The target is an anti-sigma factor antagonist from an unclassified Rivularia.

Target sequence: MQTILESQKFTIVKLQNSITAANAYQIERKITTVLRENSHLNILVDLRQVEFMDSSGLMALMSSCKLAQSLQKRFSLCSVSNSLKIIIELTQLDNVFEIFESEAKYRETL

Starting nanobody (VHH), numbered sequentially along the chain: QVQLVESGGGLVQAGGSLRLSCAASESIPRLLLAGWFRQAPGPEREFVATITWSKGSAYYRNSVKGRFTISRDNAKNTVYLQMNNMKPEDTAVYYCAAFARGRGSPYRLDEYWGQGTQVTVSS

Modelled complex:
Amino acid sequence: MQTILESQKFTIVKLQNSITAANAYQIERKITTVLRENSHLNILVDLRQVEFMDSSGLMALMSSCKLAQSLQKRFSLCSVSNSLKIIIELTQLDNVFEIFESEAKYRETL
Amino acid sequence: QVQLVESGGGLVQAGGSLRLSCAASESIPRLLLAGWFRQAPGPEREFVATITWSKGSAYYRNSVKGRFTISRDNAKNTVYLQMNNMKPEDTAVYYCAAFARGRGSPYRLDEYWGQGTQVTVSS
């Protein structure tokens, strides 16, 4: 009997609006729940519809990234808008996060 | 403490123009970015425009591109928003904000917010 391992799948979490103190905790809990409960090793956060993050939003992503590392899961972002990209670069989080231009580009790495 | 004070709000006819100013009471250490946000009746403030403090690079929400221009004057600790061809949907309280690199960690932001200024666009 031949056993075929299925190819790795990924889970995508699509965020929208600005991520600020008002919603950052809820967003972090959504992502960390996916990280703990989903069997996929690859988690992609799609930021196409996110116009801005304040410090609370950035810390929520940092905390989620740290949890993913502790679970030996790949945590990636994609489709970062120009307005959001600048804050990520100014805070040097572009050196921390794996960022893809698009979901399509991310899929090329699976 | 640093205070941000907005001015220049008011009533304008559709198609008209307003210029908002936001002055900081003193320079903000490690300032990275300043910007304008607005809140209409509803749950959340929305991004309008930001400008990098050092280079002066500007970024806009799509619905205001071509109509609004953000600028800053580093010497006066002031950021401006020129709003042209205004529409009723631009009606909101406009807030000035500044974002600085936090002490102790390059990844943290210190945030400064103004009290807001009302902008009303009548048809």
């Amino acid at each position: 009997m031949q056993t075929i391992l299925e190819s790795q799948k990924f889970t995508i979490v699509k965020l929208q609006n600005s991520i600020t103190a008002a919603n950052a905790y809820q967003i972090e809990r959504k992502i960390t729940t996916v990280l703990r409960e989903n069997s996929h090793l690859n988690i992609l956060v799609d930021l196409r519809q996110v116009e801005f993050m304040d410090s609370s939003g950035l810390m929520a992503l940092m905390s989620s990234c740290k949890l993913a590392q502790s679970l030996q899961k790949r945590f990636s972002l994609c489709s970062v808008s120009n307005s959001l990209k600048i804050i990520i670069e100014l805070t040097q989080l572009d050196n921390v996060f794996e960022i893809f231009e698009s979901e399509a580009k991310y899929r090329e790495t699976l | 403490q640093v205070q941000l004070v907005e001015s220049g709000g008011g009533l304008v006819q559709a198609g008209g123009s307003l210029r908002l100013s936001c002055a900081a009471s003193e320079s903000i250490p490690r300032l990275l970015l300043a910007g304008w946000f607005r809140q209409a009746p509803g749950p959340e403030r929305e991004f309008v425009a930001t400008i990098t403090w050092s280079k002066g690079s500007a970024y806009y929400r799509n619905s205001v591109k071509g109509r609004f221009t953000i600028s800053r004057d580093n010497a006066k600790n002031t950021v401006y928003l020129q709003m042209n061809n205004m529409k009723p949907e631009d009606t909101a309280v406009y807030y000035c904000a500044a974002f600085a690199r936090g002490r102790g960690s390059p990844y943290r932001l210190d945030e400064y917010w103004g009290q807001g200024t009302q902008v009303t666009v009548s048809s």

All structures and binding effects described here were predicted by computation, and none was measured.

The first design made the substitutions L33M/Y59F in the starting nanobody, which served as the template, the best design so far. Leu33 in CDR1 had packed against the target's Phe52 and Leu90, and Tyr59 in CDR2 against its Asn82, Ser83 and Ile86. The pair was predicted to be severely damaging. No reliable binding pose emerged, so neither conservative change could be singled out, and the template was retained.

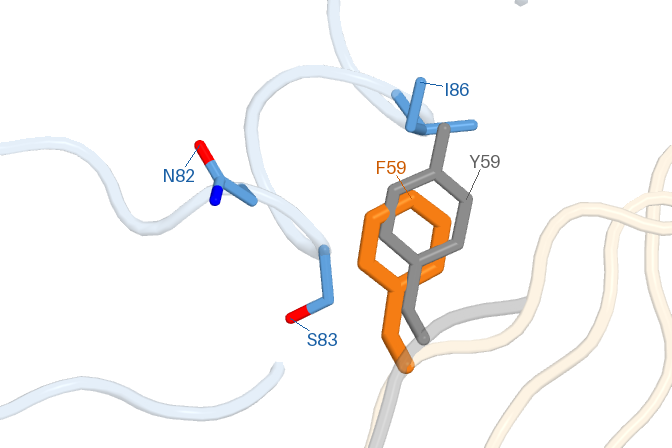
Y59F is shown beside the target's Asn82, Ser83 and Ile86, with the old side chain gray, the new one orange and target residues blue. Only one of the repeated predictions is pictured each time, with dashes for its possible hydrogen bonds; the discussion ignores those that don't recur across predictions.

T52V/R101Q changed the binder's Thr52 in CDR2, which rested on the target's Ile86, and Arg101 in CDR3, which hydrogen-bonded to the backbone of the target's Leu90. This design was inferior by the score. Val52 only grazed the target's Ile86 and Leu90, and Gln101 hardly reached its Gln92. The lost hydrogen bond, the looser packing or both may have been responsible.

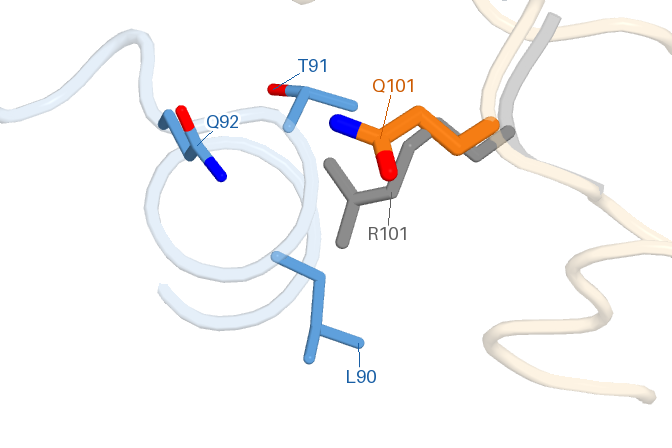
R101Q is shown with the target's Leu90, Thr91 and Gln92.

Y107L/L109F exchanged aromatic and aliphatic character at two CDR3 positions. Tyr107 had lain against the target's Met62, Gln92, Leu93 and Val96, and Leu109 against its Leu58, Ile87 and Thr91. By the model, the variant was far less likely to bind. It could not be placed with confidence, which suggested that hydrophobicity alone was insufficient at one or both sites.

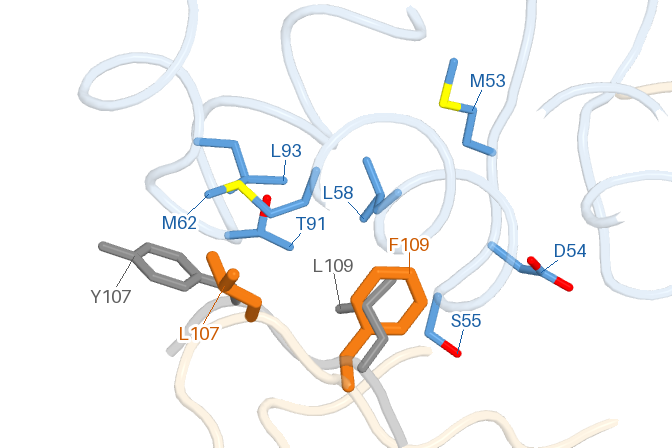
Y107L and L109F appear among target residues including Leu58, Met62, Thr91 and Leu93.

In T50I/R101L, the residues replaced were Thr50 of CDR2, in marginal contact with the target's Phe52, and Arg101, bonded to the target backbone at Leu90. The combination was computed to be highly unfavorable and gave no dependable complex. A leucine side chain cannot donate a hydrogen bond, although the added bulk of Ile50 could also have mattered.

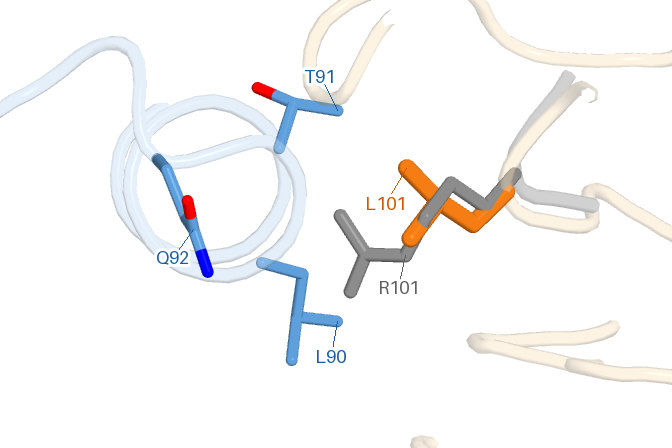
R101L is drawn next to the target's Leu90, Thr91 and Gln92.

R101H/Y107F replaced the same arginine and removed the hydroxyl from Tyr107, which sat on the target patch around Met62 and Leu93. The result was far inferior by the score, and its binding mode was uncertain. Because a ring remained at position 107, the cost plausibly came from losing the hydroxyl, the reach of the arginine or both.

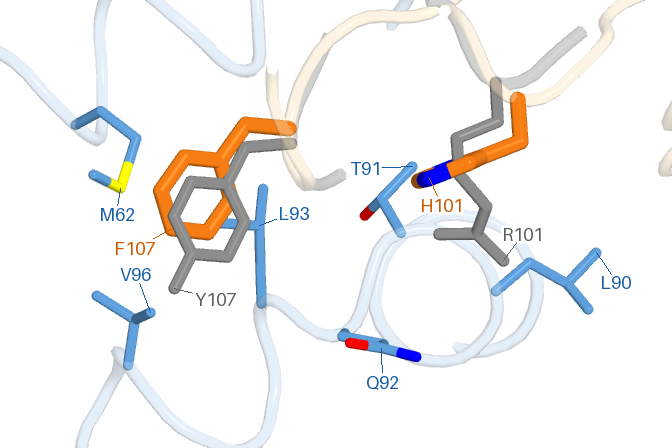
R101H and Y107F are shown with the target's Met62, Leu90 to Leu93, and Val96.

F99L/P106N altered two other CDR3 residues: Phe99, which packed against the target's Phe52, and Pro106, which brushed its Thr91 and Gln92. Binding became much less likely, by the model, and no pose was trustworthy. Removing an aromatic contact or freeing a backbone restrained by proline could each have unsettled the loop.

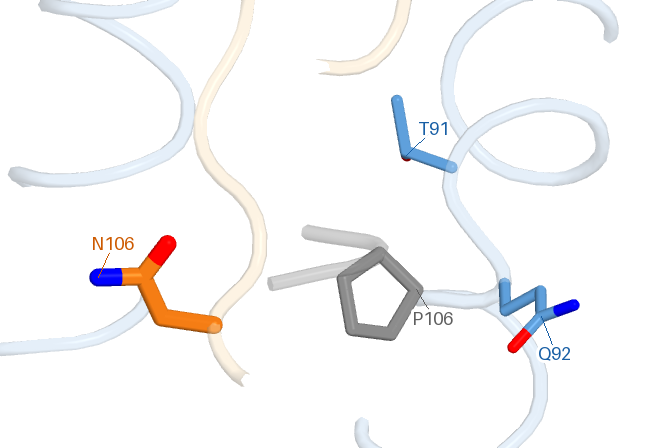
P106N is laid onto the template's pose, near the target's Thr91 and Gln92.

Y59Q/Y107H replaced two binder tyrosines, one lying on the target's Asn82, Ser83 and Ile86 and the other on its Met62, Gln92, Leu93 and Val96. This design was superior by the score and became the template. Gln59 kept the same partners, while His107 gave up Val96 but formed a hydrogen bond to the backbone of the target's Thr91. Elsewhere, the backbone of the binder's Leu109 gained a hydrogen bond to the target's Ser55, and the binder's Thr52 lost its packing on Ile86. A compact ring that both packs and bonds may have suited this partly polar patch, but the two substitutions were not tested separately.

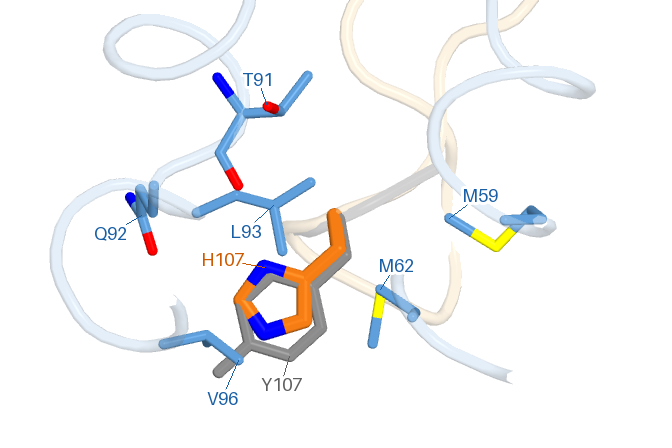
Y107H is shown among target residues including Met62, Thr91, Gln92 and Leu93.

H107Y/E111R restored tyrosine in place of the histidine bonded to the target's Thr91. It also reversed the charge of Glu111 in CDR3, which lay against the target's Asp54 and Ser55 and hydrogen-bonded to the Ser55 backbone. The pair was predicted to be very damaging, with no credible pose. Although arginine complements aspartate in charge, it cannot accept a backbone hydrogen bond as glutamate can. That loss, or the loss of the histidine, may have outweighed any attraction.

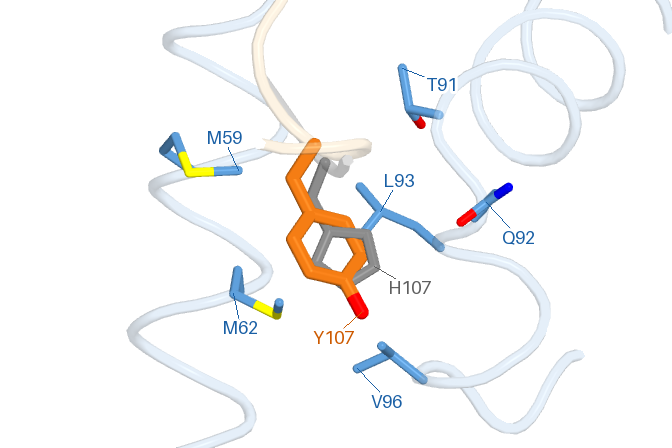
H107Y appears with target residues including Met62, Thr91, Leu93 and Val96.

L32Y/E111T enlarged Leu32 of CDR1, which touched the target's Leu90, and put a short, neutral residue in place of the glutamate beside its Asp54 and Ser55. The design was far inferior by the score. Its interface could not be modelled reliably, but removing the like charge was evidently not enough to offset the costs of this pair.

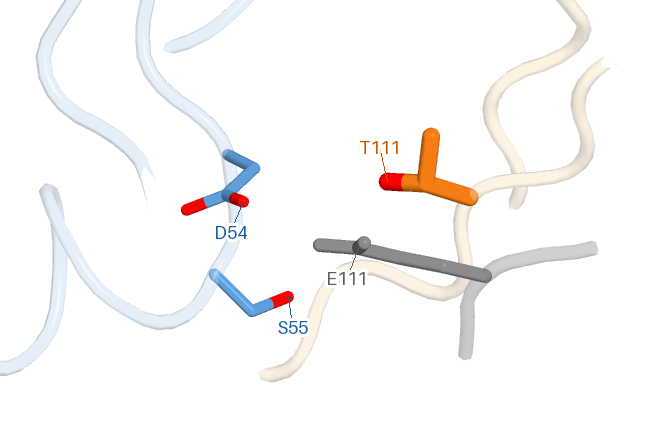
E111T is shown beside the target's Asp54 and Ser55.

L33Y/R101H changed Leu33, which in this template contacted the target's Ile87 and Leu90, and Arg101, still bonded to the Leu90 backbone. The substitutions were computed to be unfavorable. Tyr33 kept both packing partners, whereas His101 made only glancing contact with Leu90. The missing hydrogen bond offered a likely explanation, though a cost from the larger Tyr33 could not be excluded.

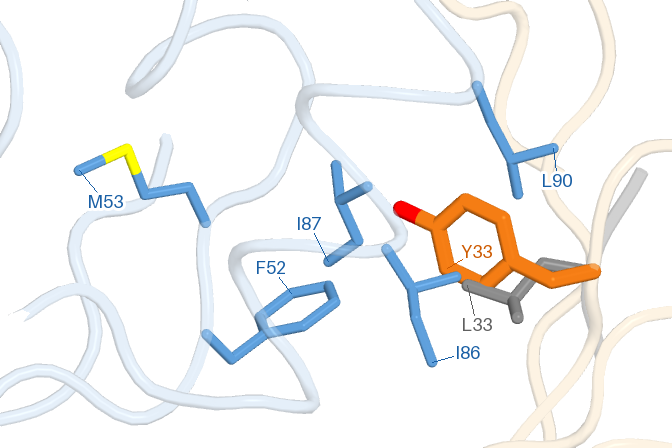
L33Y is drawn with target residues including Phe52, Ile87 and Leu90.

L33H, made alone, replaced the same leucine against the target's Ile87 and Leu90. By the model, this design was much less likely to bind, and it found no convincing position on the target. Here the effect belonged to one substitution, and it suggested that a polar imidazole was poorly suited to these hydrocarbon side chains.

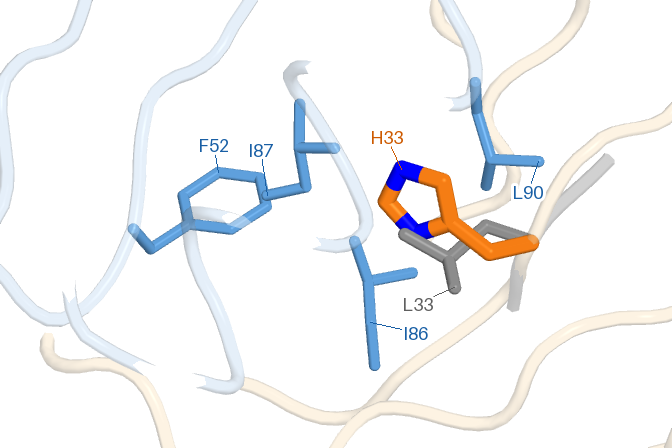
L33H is shown with the target's Phe52, Ile86, Ile87 and Leu90.

P106Y/H107Y placed two tyrosines side by side in CDR3. Pro106 had skimmed the target's Thr91 and Gln92, while His107 had bonded to Thr91 and packed against the target's Met62, Gln92 and Leu93. The change was computed to be strongly unfavorable. Tyr106 packed against Gln92, but Tyr107 retained only Leu93. The binder's Glu111 gained a hydrogen bond to the target's Ser55 as Leu109 lost its own, and the binder's Leu33 came away from the target's Leu90. The two large rings may have shifted how the nanobody sat.

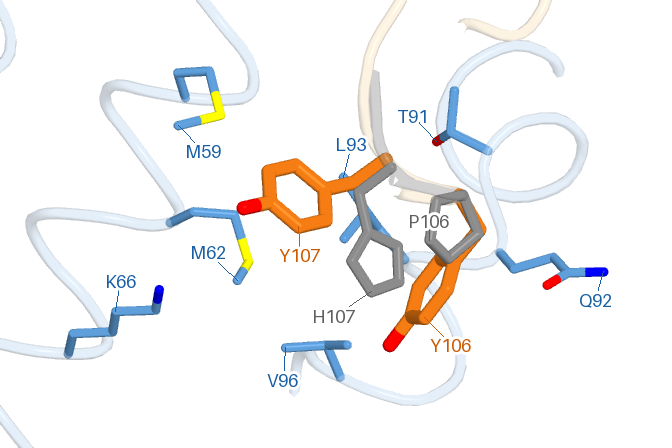
P106Y and H107Y appear near target residues including Met62, Thr91, Gln92 and Leu93.

Q59Y/R108E returned tyrosine to the CDR2 position facing the target's Asn82, Ser83 and Ile86, and reversed the charge of Arg108, a CDR3 residue that scarcely met the target's Ser55. The pair was predicted to be advantageous and was carried forward in a new template. Tyr59 kept the same neighbors, and Glu108 made no persistent contact with the target. Elsewhere, the binder's Thr52 regained Ile86, its Glu44 and Glu111 gained hydrogen bonds to the target's Asn23 and Ser55, respectively, and its Leu109 lost the backbone bond to Ser55. The benefit may have come from a subtle reseating, which could not be assigned to either substitution.

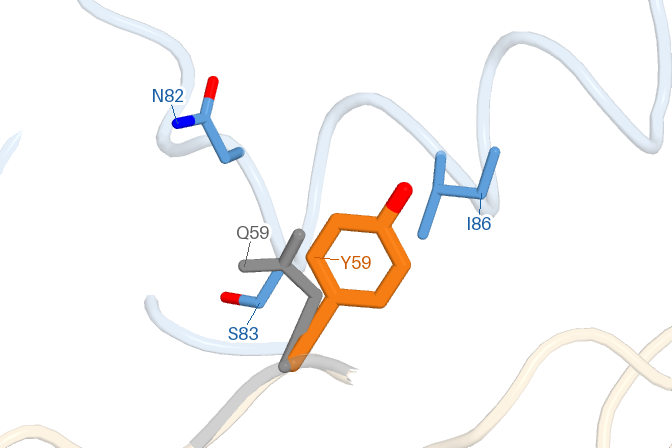
Q59Y is shown against the target's Asn82, Ser83 and Ile86.

L109I/E111W altered Leu109, which fitted among the target's Ser55, Leu58, Ile87 and Thr91, and Glu111, which bonded to both the backbone and side chain of that serine. The design was far inferior by the score and lacked a well-defined pose. Tryptophan probably could not replace the carboxylate's bonds, and the branching of isoleucine close to the backbone may also have fitted poorly.

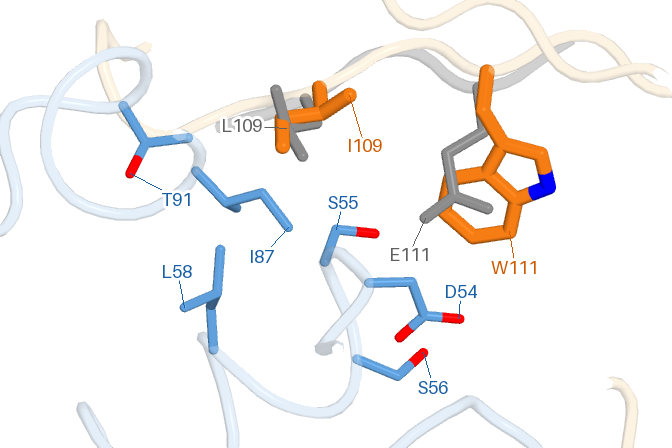
L109I and E111W are drawn with target residues including Asp54, Ser55, Leu58 and Ile87.

E111D shortened by one methylene the acidic side chain that lay against the target's Asp54 and bonded to its Ser55. This single substitution was computed to be favorable and entered the template. Asp111 preserved the hydrogen bonds to Ser55 and stayed close to the like charge of Asp54, while the binder's Phe99 gained packing against Asp54. The shorter, less flexible side chain may have made the same bonds while allowing a snugger fit.

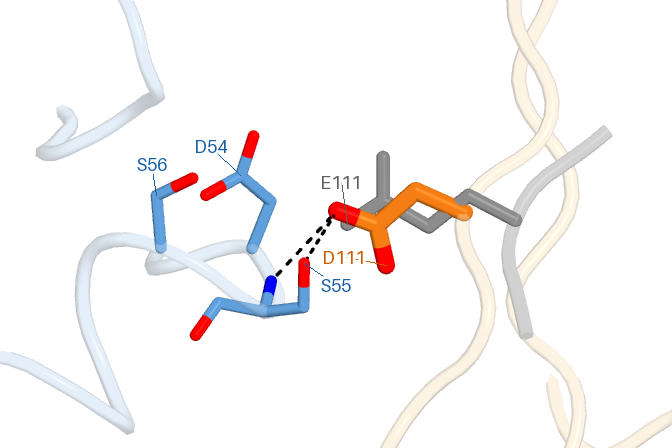
E111D is shown beside the target's Asp54, Ser55 and Ser56.

L33I/L109H changed two binder leucines, the first now touching the target's Phe52, Ile87 and Leu90 and the second its Ser55 and Ile87. The pair was predicted to be highly damaging, and the arrangement of the complex was left in doubt. A polar ring beside Ile87 was one plausible cause, and altered branching at position 33 was another.

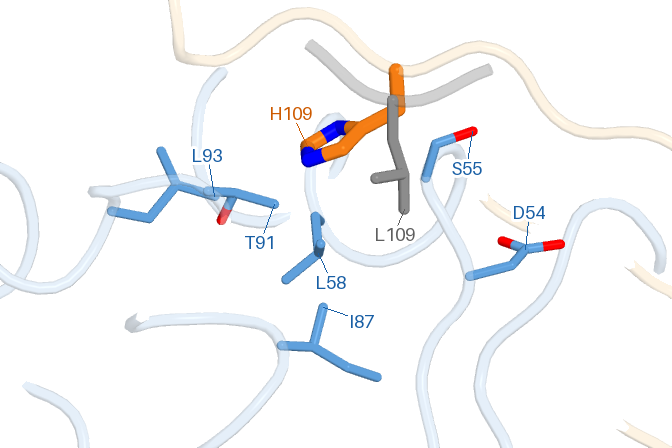
L109H appears among target residues including Ser55, Leu58, Ile87 and Thr91.

D111Y put a neutral aromatic residue in place of the aspartate that bonded to the target's Ser55 next to Asp54. Binding was far less likely, by the model, and no reliable pose was obtained. Together with the earlier variants at position 111, this suggested that a small carboxylate was worth more than relief from the neighboring negative charge.

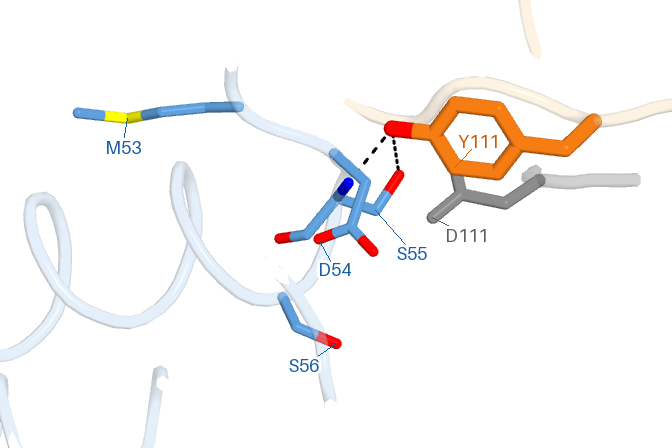
D111Y is shown with the target's Met53, Asp54, Ser55 and Ser56.

L32I exchanged the CDR1 leucine resting on the target's Leu90 for its isomer. The design was inferior by the score. Ile32 still packed against Leu90, but the adjacent binder residue Leu33 no longer did. Moving the branch point may therefore have disturbed a neighbor while preserving the residue's own contact.

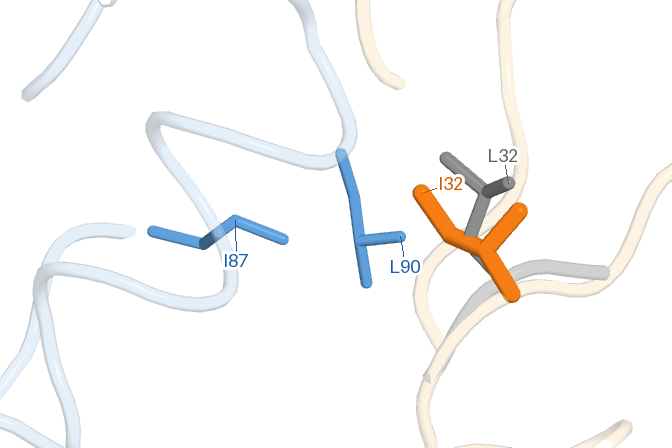
L32I is drawn beside the target's Ile87 and Leu90.

L109Y enlarged the CDR3 leucine that contacted the target's Ser55 and Ile87. It was computed to be very unfavorable. Tyr109 nevertheless packed against the target's Ser55, Leu58, Ile87 and Thr91 and hydrogen-bonded to its backbone at Asp54 and Ser55, and the binder's His107 gained a bond to the target backbone at Gln92. However, the binder's Leu33 lost the target's Phe52 and Ile87, and Asp111 lost its bond to the Ser55 backbone. The larger ring apparently gained its contacts at the expense of more valuable ones.

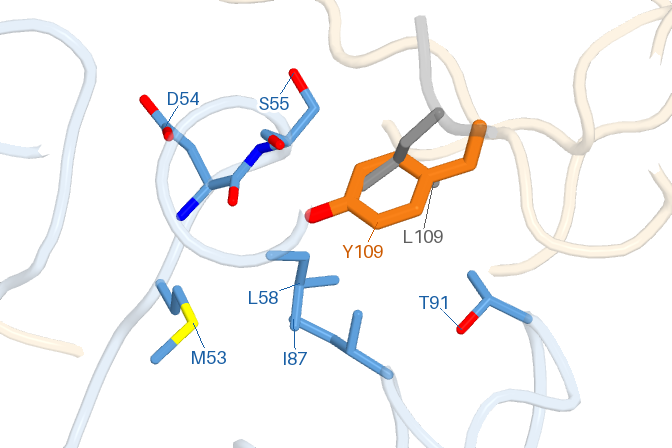
L109Y is shown among target residues including Asp54, Ser55, Leu58, Ile87 and Thr91.

The best design overall carried Y107H/R108E/E111D, position 59 having returned to tyrosine. It was far superior to the starting nanobody by the score, and its interface was predicted with confidence.

Final sequence: QVQLVESGGGLVQAGGSLRLSCAASESIPRLLLAGWFRQAPGPEREFVATITWSKGSAYYRNSVKGRFTISRDNAKNTVYLQMNNMKPEDTAVYYCAAFARGRGSPHELDDYWGQGTQVTVSS

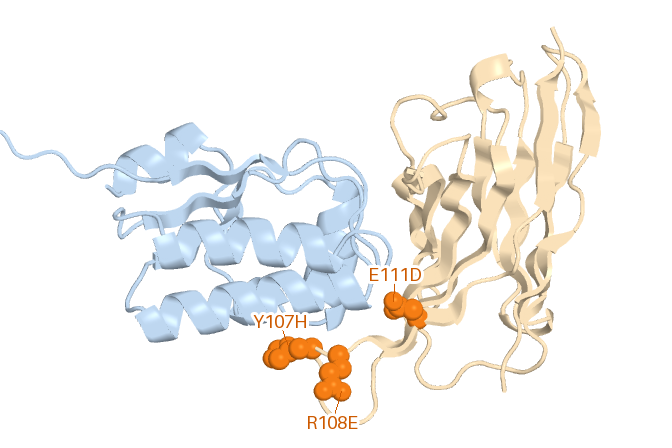
The whole final complex is shown with the target pale blue, the binder pale orange and the side chains of Y107H/R108E/E111D as orange spheres.

Against this target, the predictions favored a closely fitted hydrophobic surface supported by compact hydrogen-bonding residues. The binder's Leu33, Phe37, Phe47, Thr50 and Phe99 gathered around the target's Phe52, while its Leu32, Leu33, Thr52, Tyr59 and Leu109 covered the target helix bearing Ile86, Ile87 and Leu90. Leucine was preferred at binder positions 32, 33 and 109, where single changes to isoleucine, histidine and tyrosine, respectively, were all unfavorable. The framework residue Arg61, which was never varied, supplied a salt bridge to the target's Glu51.

In CDR3, the predictions favored a short carboxylate at position 111 to bond with the target's Ser55, despite the adjacent Asp54. Histidine at 107, bonded to the target's Thr91 backbone, and glutamate at 108 also belonged to the favored design, although each arrived with another substitution. Every design that replaced the binder's Arg101 fared worse, again always with a second change. The predictions argued against bulky side chains at 109 and 111, against choosing a residue by charge alone, and against adding local contacts that displace those of the surrounding interface.